The target was Protein C10 from Chironomini, or possibly one domain of it.

Target sequence: MSHSINLETTRSILIDILKAITLPENSKRINDAKSASGKETIKFFQNVFPIVMEIQMQVVTKYGFAGREGLVLYEQLVREFENTDQEIARLREQIRQNYLPPMSSGSSPDILI

Starting antibody Fv, numbered sequentially along each chain: VH: EVQLVESGGGLVQPGGSLRLSCAASGFTIIFYAMHWVRQAPGKGLEWVGWIALEIGFTDYADSVKGRFTISADTSKNTAYLQMNSLRAEDTAVYYCARAEKDDWYWGQGTLVTVSS VL: DIQMTQSPSSLSASVGDRVTITCRASQDIGSLLAWYQQKPGKAPKLLIYSDGSLGSGVPSRFSGSGSGTDFTLTISSLQPEDFATYYCQQLDSSPLTFGQGTKVEIK

All structures and binding outcomes described here were computed, and none was measured.

The first variant combined heavy-chain I55→F / light-chain S94→L. I55, in CDR-H2, lay against target F45, Y99, L100 and P101, while S94, in CDR-L3, only grazed target E40 and I42. The modelled interface improved, and the variant became the baseline. F55 reached target F44, V48 and F49 in addition to F45, Y99 and L100, and L94 settled against target I42. Both edits added nonpolar surface beside hydrophobic target residues, a plausible source of the gain, but their contributions could not be separated.

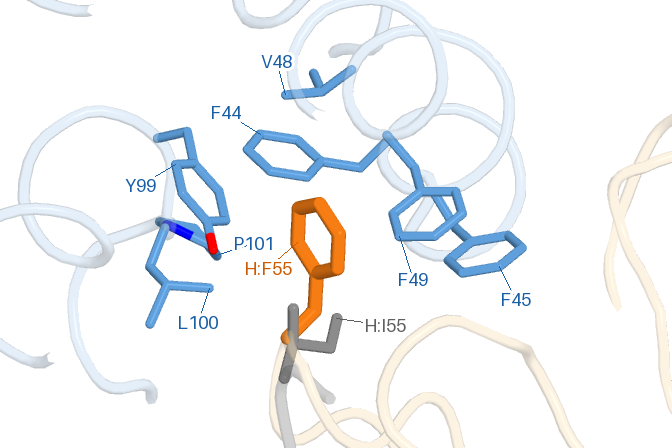
Heavy-chain I55→F near target F44, F45, F49 and Y99, with the old side chain in gray, the new one in orange and target residues in blue. In every panel, a dashed line is a polar contact in that particular model; the text follows the consensus of the predictions, so the two can differ.

Heavy-chain F57→T replaced a CDR-H2 ring that touched target T41, F44 and P101. Predicted binding was stronger, and the edit was carried forward. T57 formed a hydrogen bond to the backbone of target G106, and neighbouring heavy-chain F55 gained contact with target P101. A small polar side chain may have suited the edge of the hydrophobic patch better than a second bulky ring.

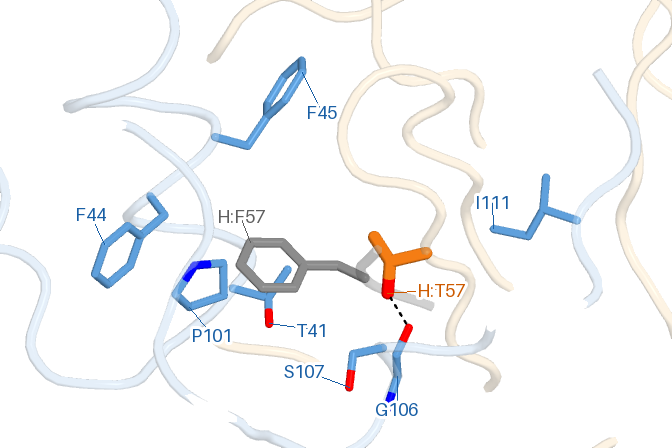
Heavy-chain F57→T with target T41, F44, P101 and G106.

The next variant paired heavy-chain W50→P / light-chain L94→Y. W50, in CDR-H2, covered target T41, I42 and F45, and L94 also rested on I42. The modelled interface deteriorated sharply, so the baseline was kept. The antibody adopted a different pose, in which P50 had no stable target contact and Y94 met target E69 through packing and a backbone hydrogen bond. Disturbing both partners of target I42 probably removed an anchor, although neither edit could be blamed alone.

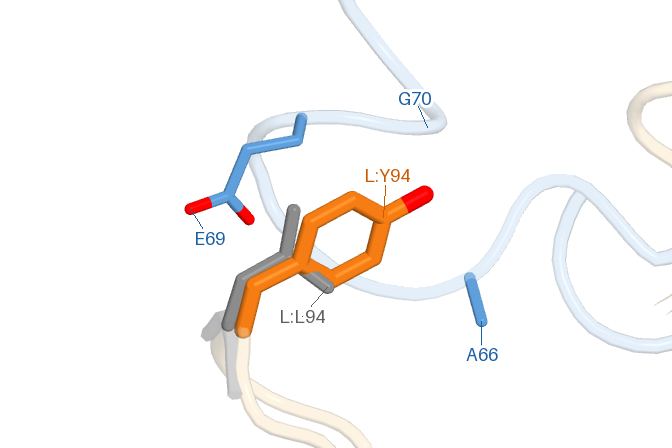
Light-chain L94→Y with target A66, E69 and G70, the earlier binder overlaid on the variant's pose.

In CDR-H1, heavy-chain F31→R put a positive charge in place of a ring that contacted target M53, L71, V72 and E75. The variant was about level with the baseline by the score and was not adopted. R31 found no lasting partner, the pose shifted, and heavy-chain Y32 lost its hydrogen bond to target R68. That these losses cost so little suggested that the ring was not essential.

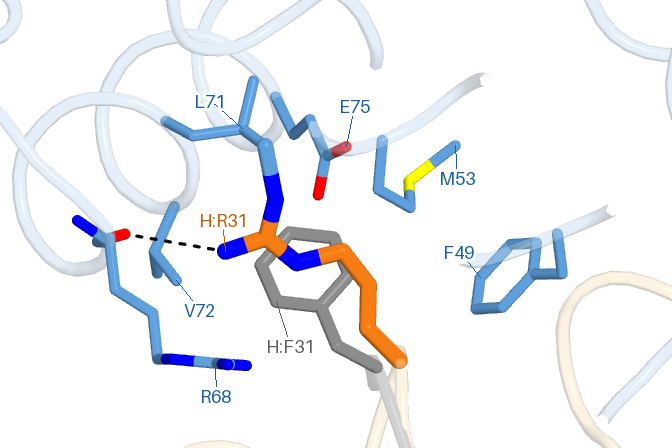
Heavy-chain F31→R with target M53, L71, V72 and E75.

Heavy-chain F55→I restored the original residue at a position where phenylalanine now touched target T41, F44, F45, F49, Y99, L100 and P101. This variant was superior by the score and became the baseline. I55 kept a smaller footprint on target F45, F49 and P101, and heavy-chain T57 came to rest against target T41. The compact side chain may have let the loop seat better. The result also hinted that light-chain L94 had driven the first gain, though the intervening edit at heavy-chain position 57 left that uncertain.

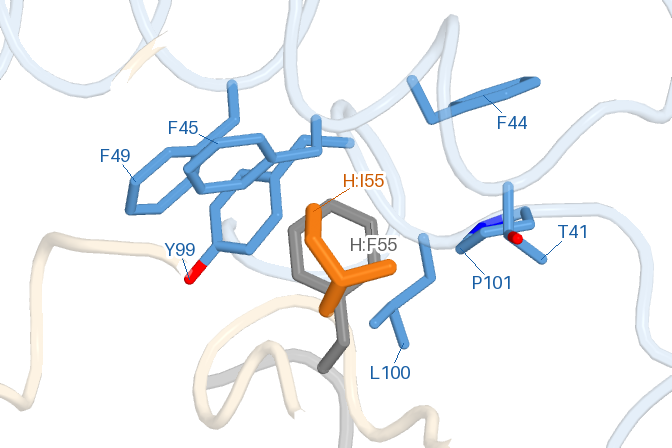
Heavy-chain F55→I with target F44, F45, F49, Y99 and P101.

Light-chain D92→K reversed the charge of a CDR-L3 residue that held target K43 through a salt bridge and a backbone hydrogen bond. Predicted binding was much weaker, and the edit was discarded. No reliable binding orientation emerged. The likely reason was that an attractive charge pair had been replaced by two lysines that repelled each other.

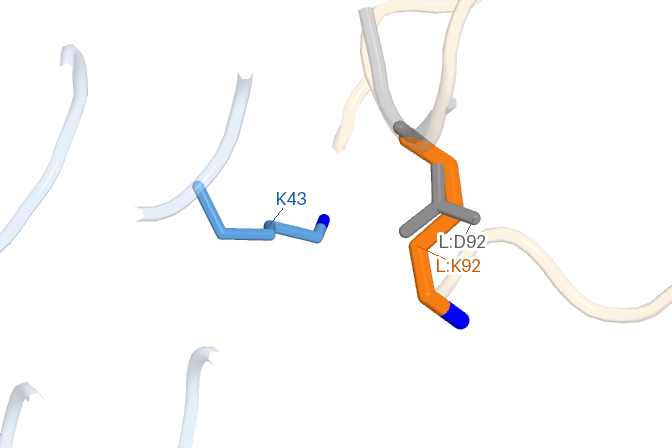
Light-chain D92→K beside target K43, the variant overlaid on the earlier design's pose.

Heavy-chain F31→I exchanged the ring lying on target M53, L71 and V72 for a branched aliphatic group. The modelled interface was essentially unchanged in quality, and F31 was retained. I31 touched target M53, R68 and V72, while heavy-chain E54 gained a salt bridge to target R92 and a backbone hydrogen bond to target R96. Together with the arginine result, this suggested that position 31 tolerated quite different side chains.

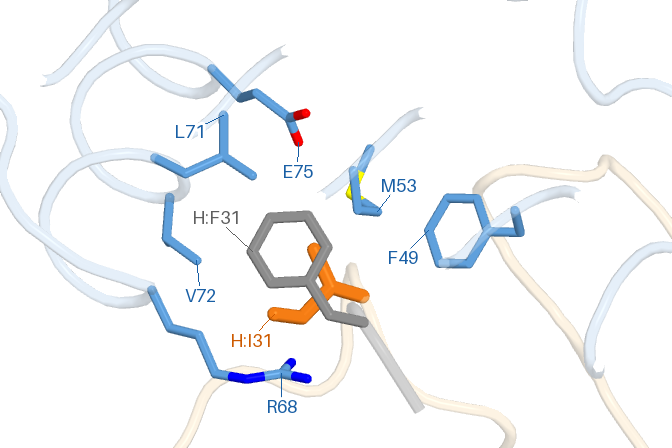
Heavy-chain F31→I with target M53, R68, L71 and V72.

Heavy-chain E54→I removed a CDR-H2 carboxylate from mixed surroundings. E54 lay against target F49, formed a salt bridge with R79 and a hydrogen bond with Y99, and sat close to the like-charged E75. The variant proved inferior by the score and was dropped. I54 made nonpolar contacts with target F45, F49 and Y99, while heavy-chain I55 lost its contact with F49. The added packing and the relief of charge repulsion apparently did not repay the lost polar bonds.

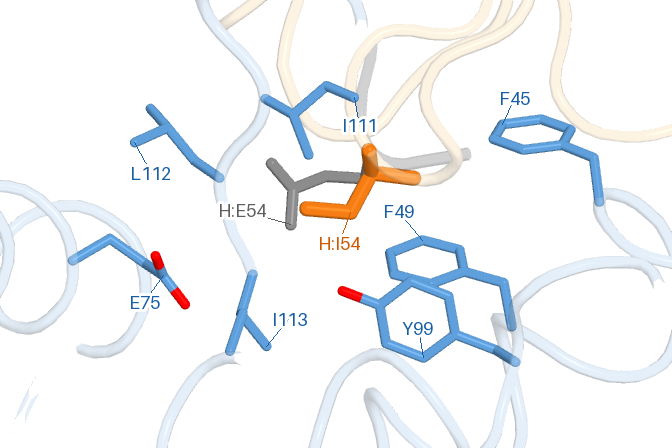
Heavy-chain E54→I with target F45, F49, E75 and Y99.

Heavy-chain W50→V shortened the side chain that spanned target T41, I42 and F45. The modelled interface deteriorated severely, and the baseline stood. The prediction did not settle on a dependable pose. As a single edit, this showed the importance of W50 directly: valine is hydrophobic too, but was probably far too small to cover the helical surface reached by the indole ring.

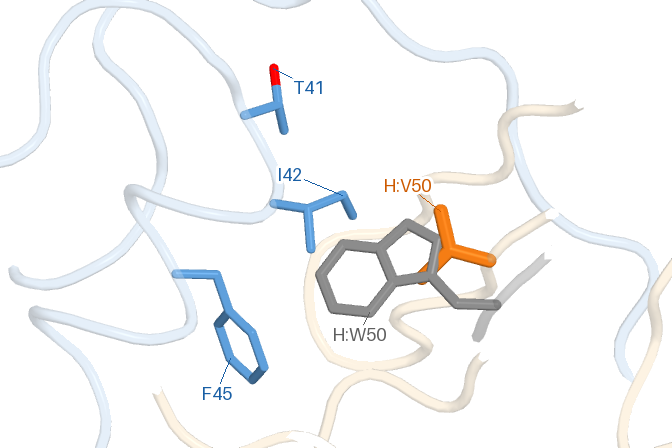
Heavy-chain W50→V with target T41, I42 and F45.

Two acidic residues were replaced in heavy-chain E54→W / E100→H. E54 had its salt bridge to target R79 and hydrogen bond to target Y99, and E100, in CDR-H3, paired with target R68. Predicted binding weakened, and neither edit was kept. W54 spread across target F49, M53, L71, E75 and Y99 and still hydrogen-bonded to Y99, but H100 made no consistent contact. Losing the salt bridges to both arginines probably outweighed the broader packing, although the cost could not be divided between the edits.

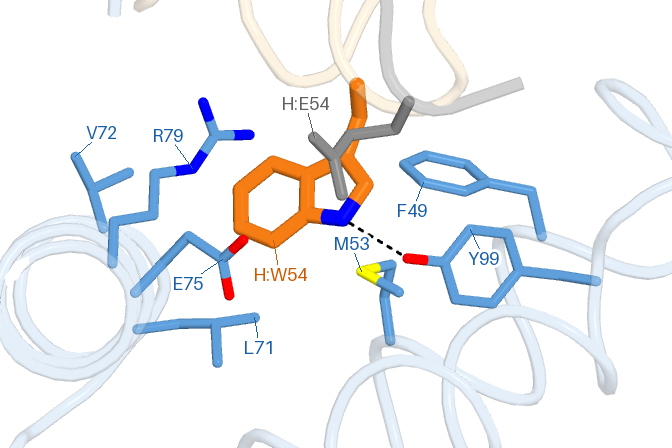
Heavy-chain E54→W with target F49, M53, L71, E75, R79 and Y99.

Light-chain L32→H altered a CDR-L1 residue that only brushed target K43. Predicted binding stayed about the same, and the baseline was left as it was. H32 made similarly marginal contact with target Q46, and heavy-chain D102 gained a hydrogen bond to that glutamine. The position appeared too peripheral for this exchange to matter.

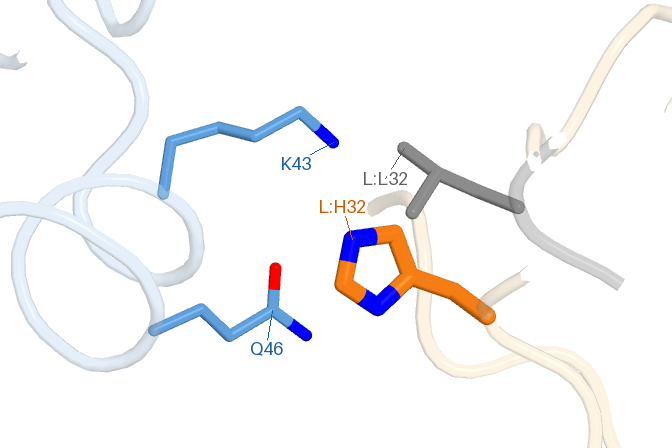
Light-chain L32→H with target K43 and Q46.

Light-chain L94→I substituted an isomer for the leucine resting on target I42. The variant was inferior by the score, so L94 remained. I94 still touched I42, and the contacts did not explain the decline. Branching closer to the backbone may have fitted the site or the loop less well.

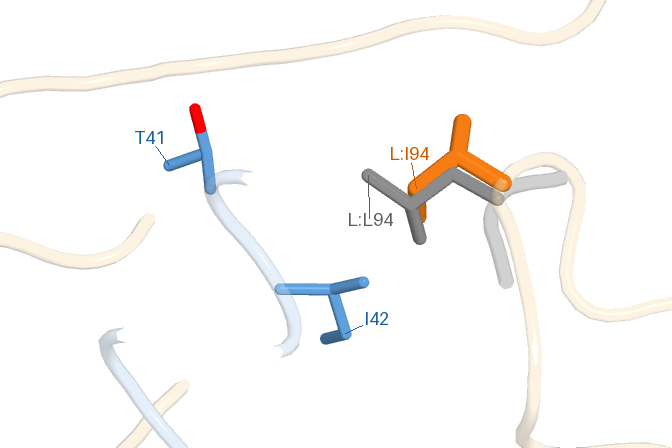
Light-chain L94→I with target T41 and I42.

In CDR-H3, heavy-chain K101→Y placed an aromatic ring where lysine lay alongside target Q46. The modelled interface deteriorated, and the edit was not taken forward. Y101 also contacted Q46, so no lost partner accounted for the result. A flexible, charged side chain may simply have suited this polar spot better than a rigid ring.

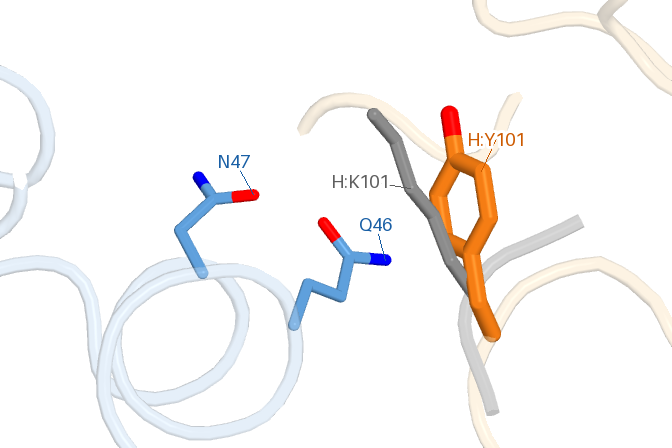
Heavy-chain K101→Y with target Q46 and N47.

Light-chain L91→W enlarged a CDR-L3 residue that engaged target Q46 through a backbone hydrogen bond. Predicted binding was weaker than for the baseline, which was retained. W91 preserved the bond and added side-chain contact with Q46, but heavy-chain K101 lost its own contact with that residue. The indole may have displaced a useful neighbour.

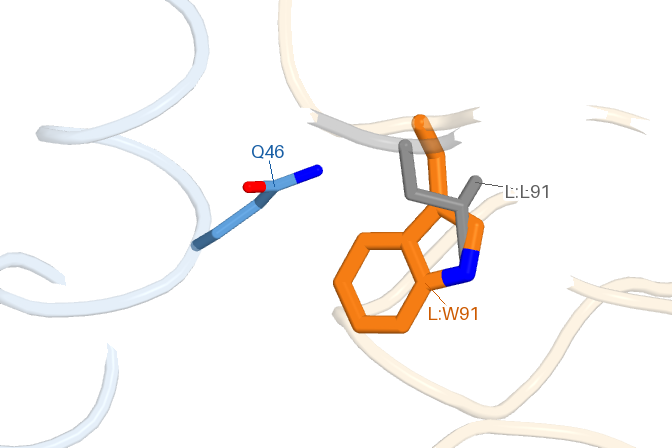
Light-chain L91→W with target Q46.

Heavy-chain W50→I / E54→R changed both the tryptophan over target T41, I42 and F45 and the glutamate bonded to target R79 and Y99. The variant was far inferior by the score and was set aside. It yielded no trustworthy model of the complex. Loss of the indole could have sufficed, given the valine result, and R54 might also have been repelled by target R79, but its separate effect remained unknown.

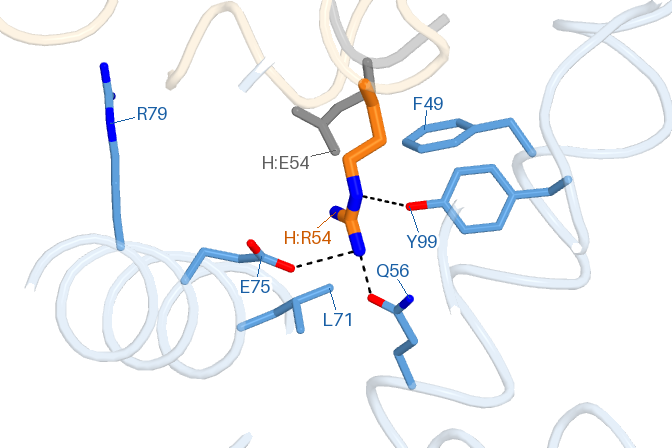
Heavy-chain E54→R with target F49, E75, R79 and Y99.

The best design was the baseline established by heavy-chain F55→I, and it differed from the start only by heavy-chain F57→T / light-chain S94→L. It was far superior to the starting design by the score, and its interface was predicted with confidence.

Final sequence: VH: EVQLVESGGGLVQPGGSLRLSCAASGFTIIFYAMHWVRQAPGKGLEWVGWIALEIGTTDYADSVKGRFTISADTSKNTAYLQMNSLRAEDTAVYYCARAEKDDWYWGQGTLVTVSS VL: DIQMTQSPSSLSASVGDRVTITCRASQDIGSLLAWYQQKPGKAPKLLIYSDGSLGSGVPSRFSGSGSGTDFTLTISSLQPEDFATYYCQQLDSLPLTFGQGTKVEIK

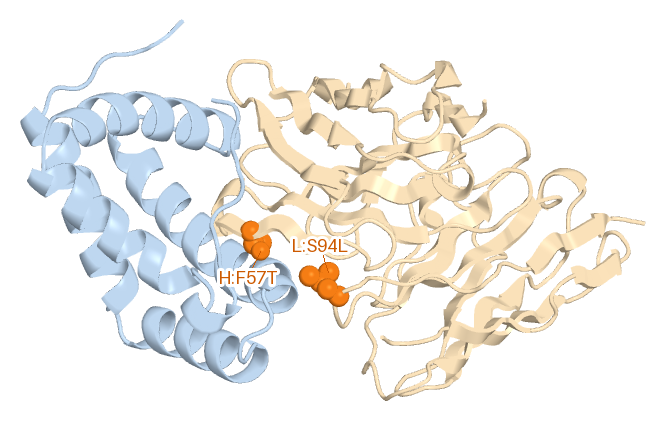
The final complex, with the target in pale blue, the binder in pale orange and side chains that differ from the start as orange spheres.

Overall, the predictions favored a closely fitted hydrophobic cover for the helical target residues T41, I42, F45 and F49. This came from a large aromatic at heavy-chain position 50, leucine rather than isoleucine at light-chain position 94, and isoleucine at heavy-chain position 55 beside a small, polar threonine at 57. Around that core they favored acidic side chains facing the target's basic ones: light-chain D92 at K43, heavy-chain E54 at R79 and, less certainly because it was never edited alone, heavy-chain E100 at R68. Target Q46 was best served by heavy-chain K101 and the backbone of light-chain L91, whereas heavy-chain position 31 and light-chain position 32 tolerated the replacements tried.

The changes to avoid, by these predictions, were shrinking heavy-chain W50, placing a positive charge opposite target K43, trading salt bridges for nonpolar contact, and crowding target Q46 with aromatic rings. A wider contact footprint did not by itself bring stronger predicted binding.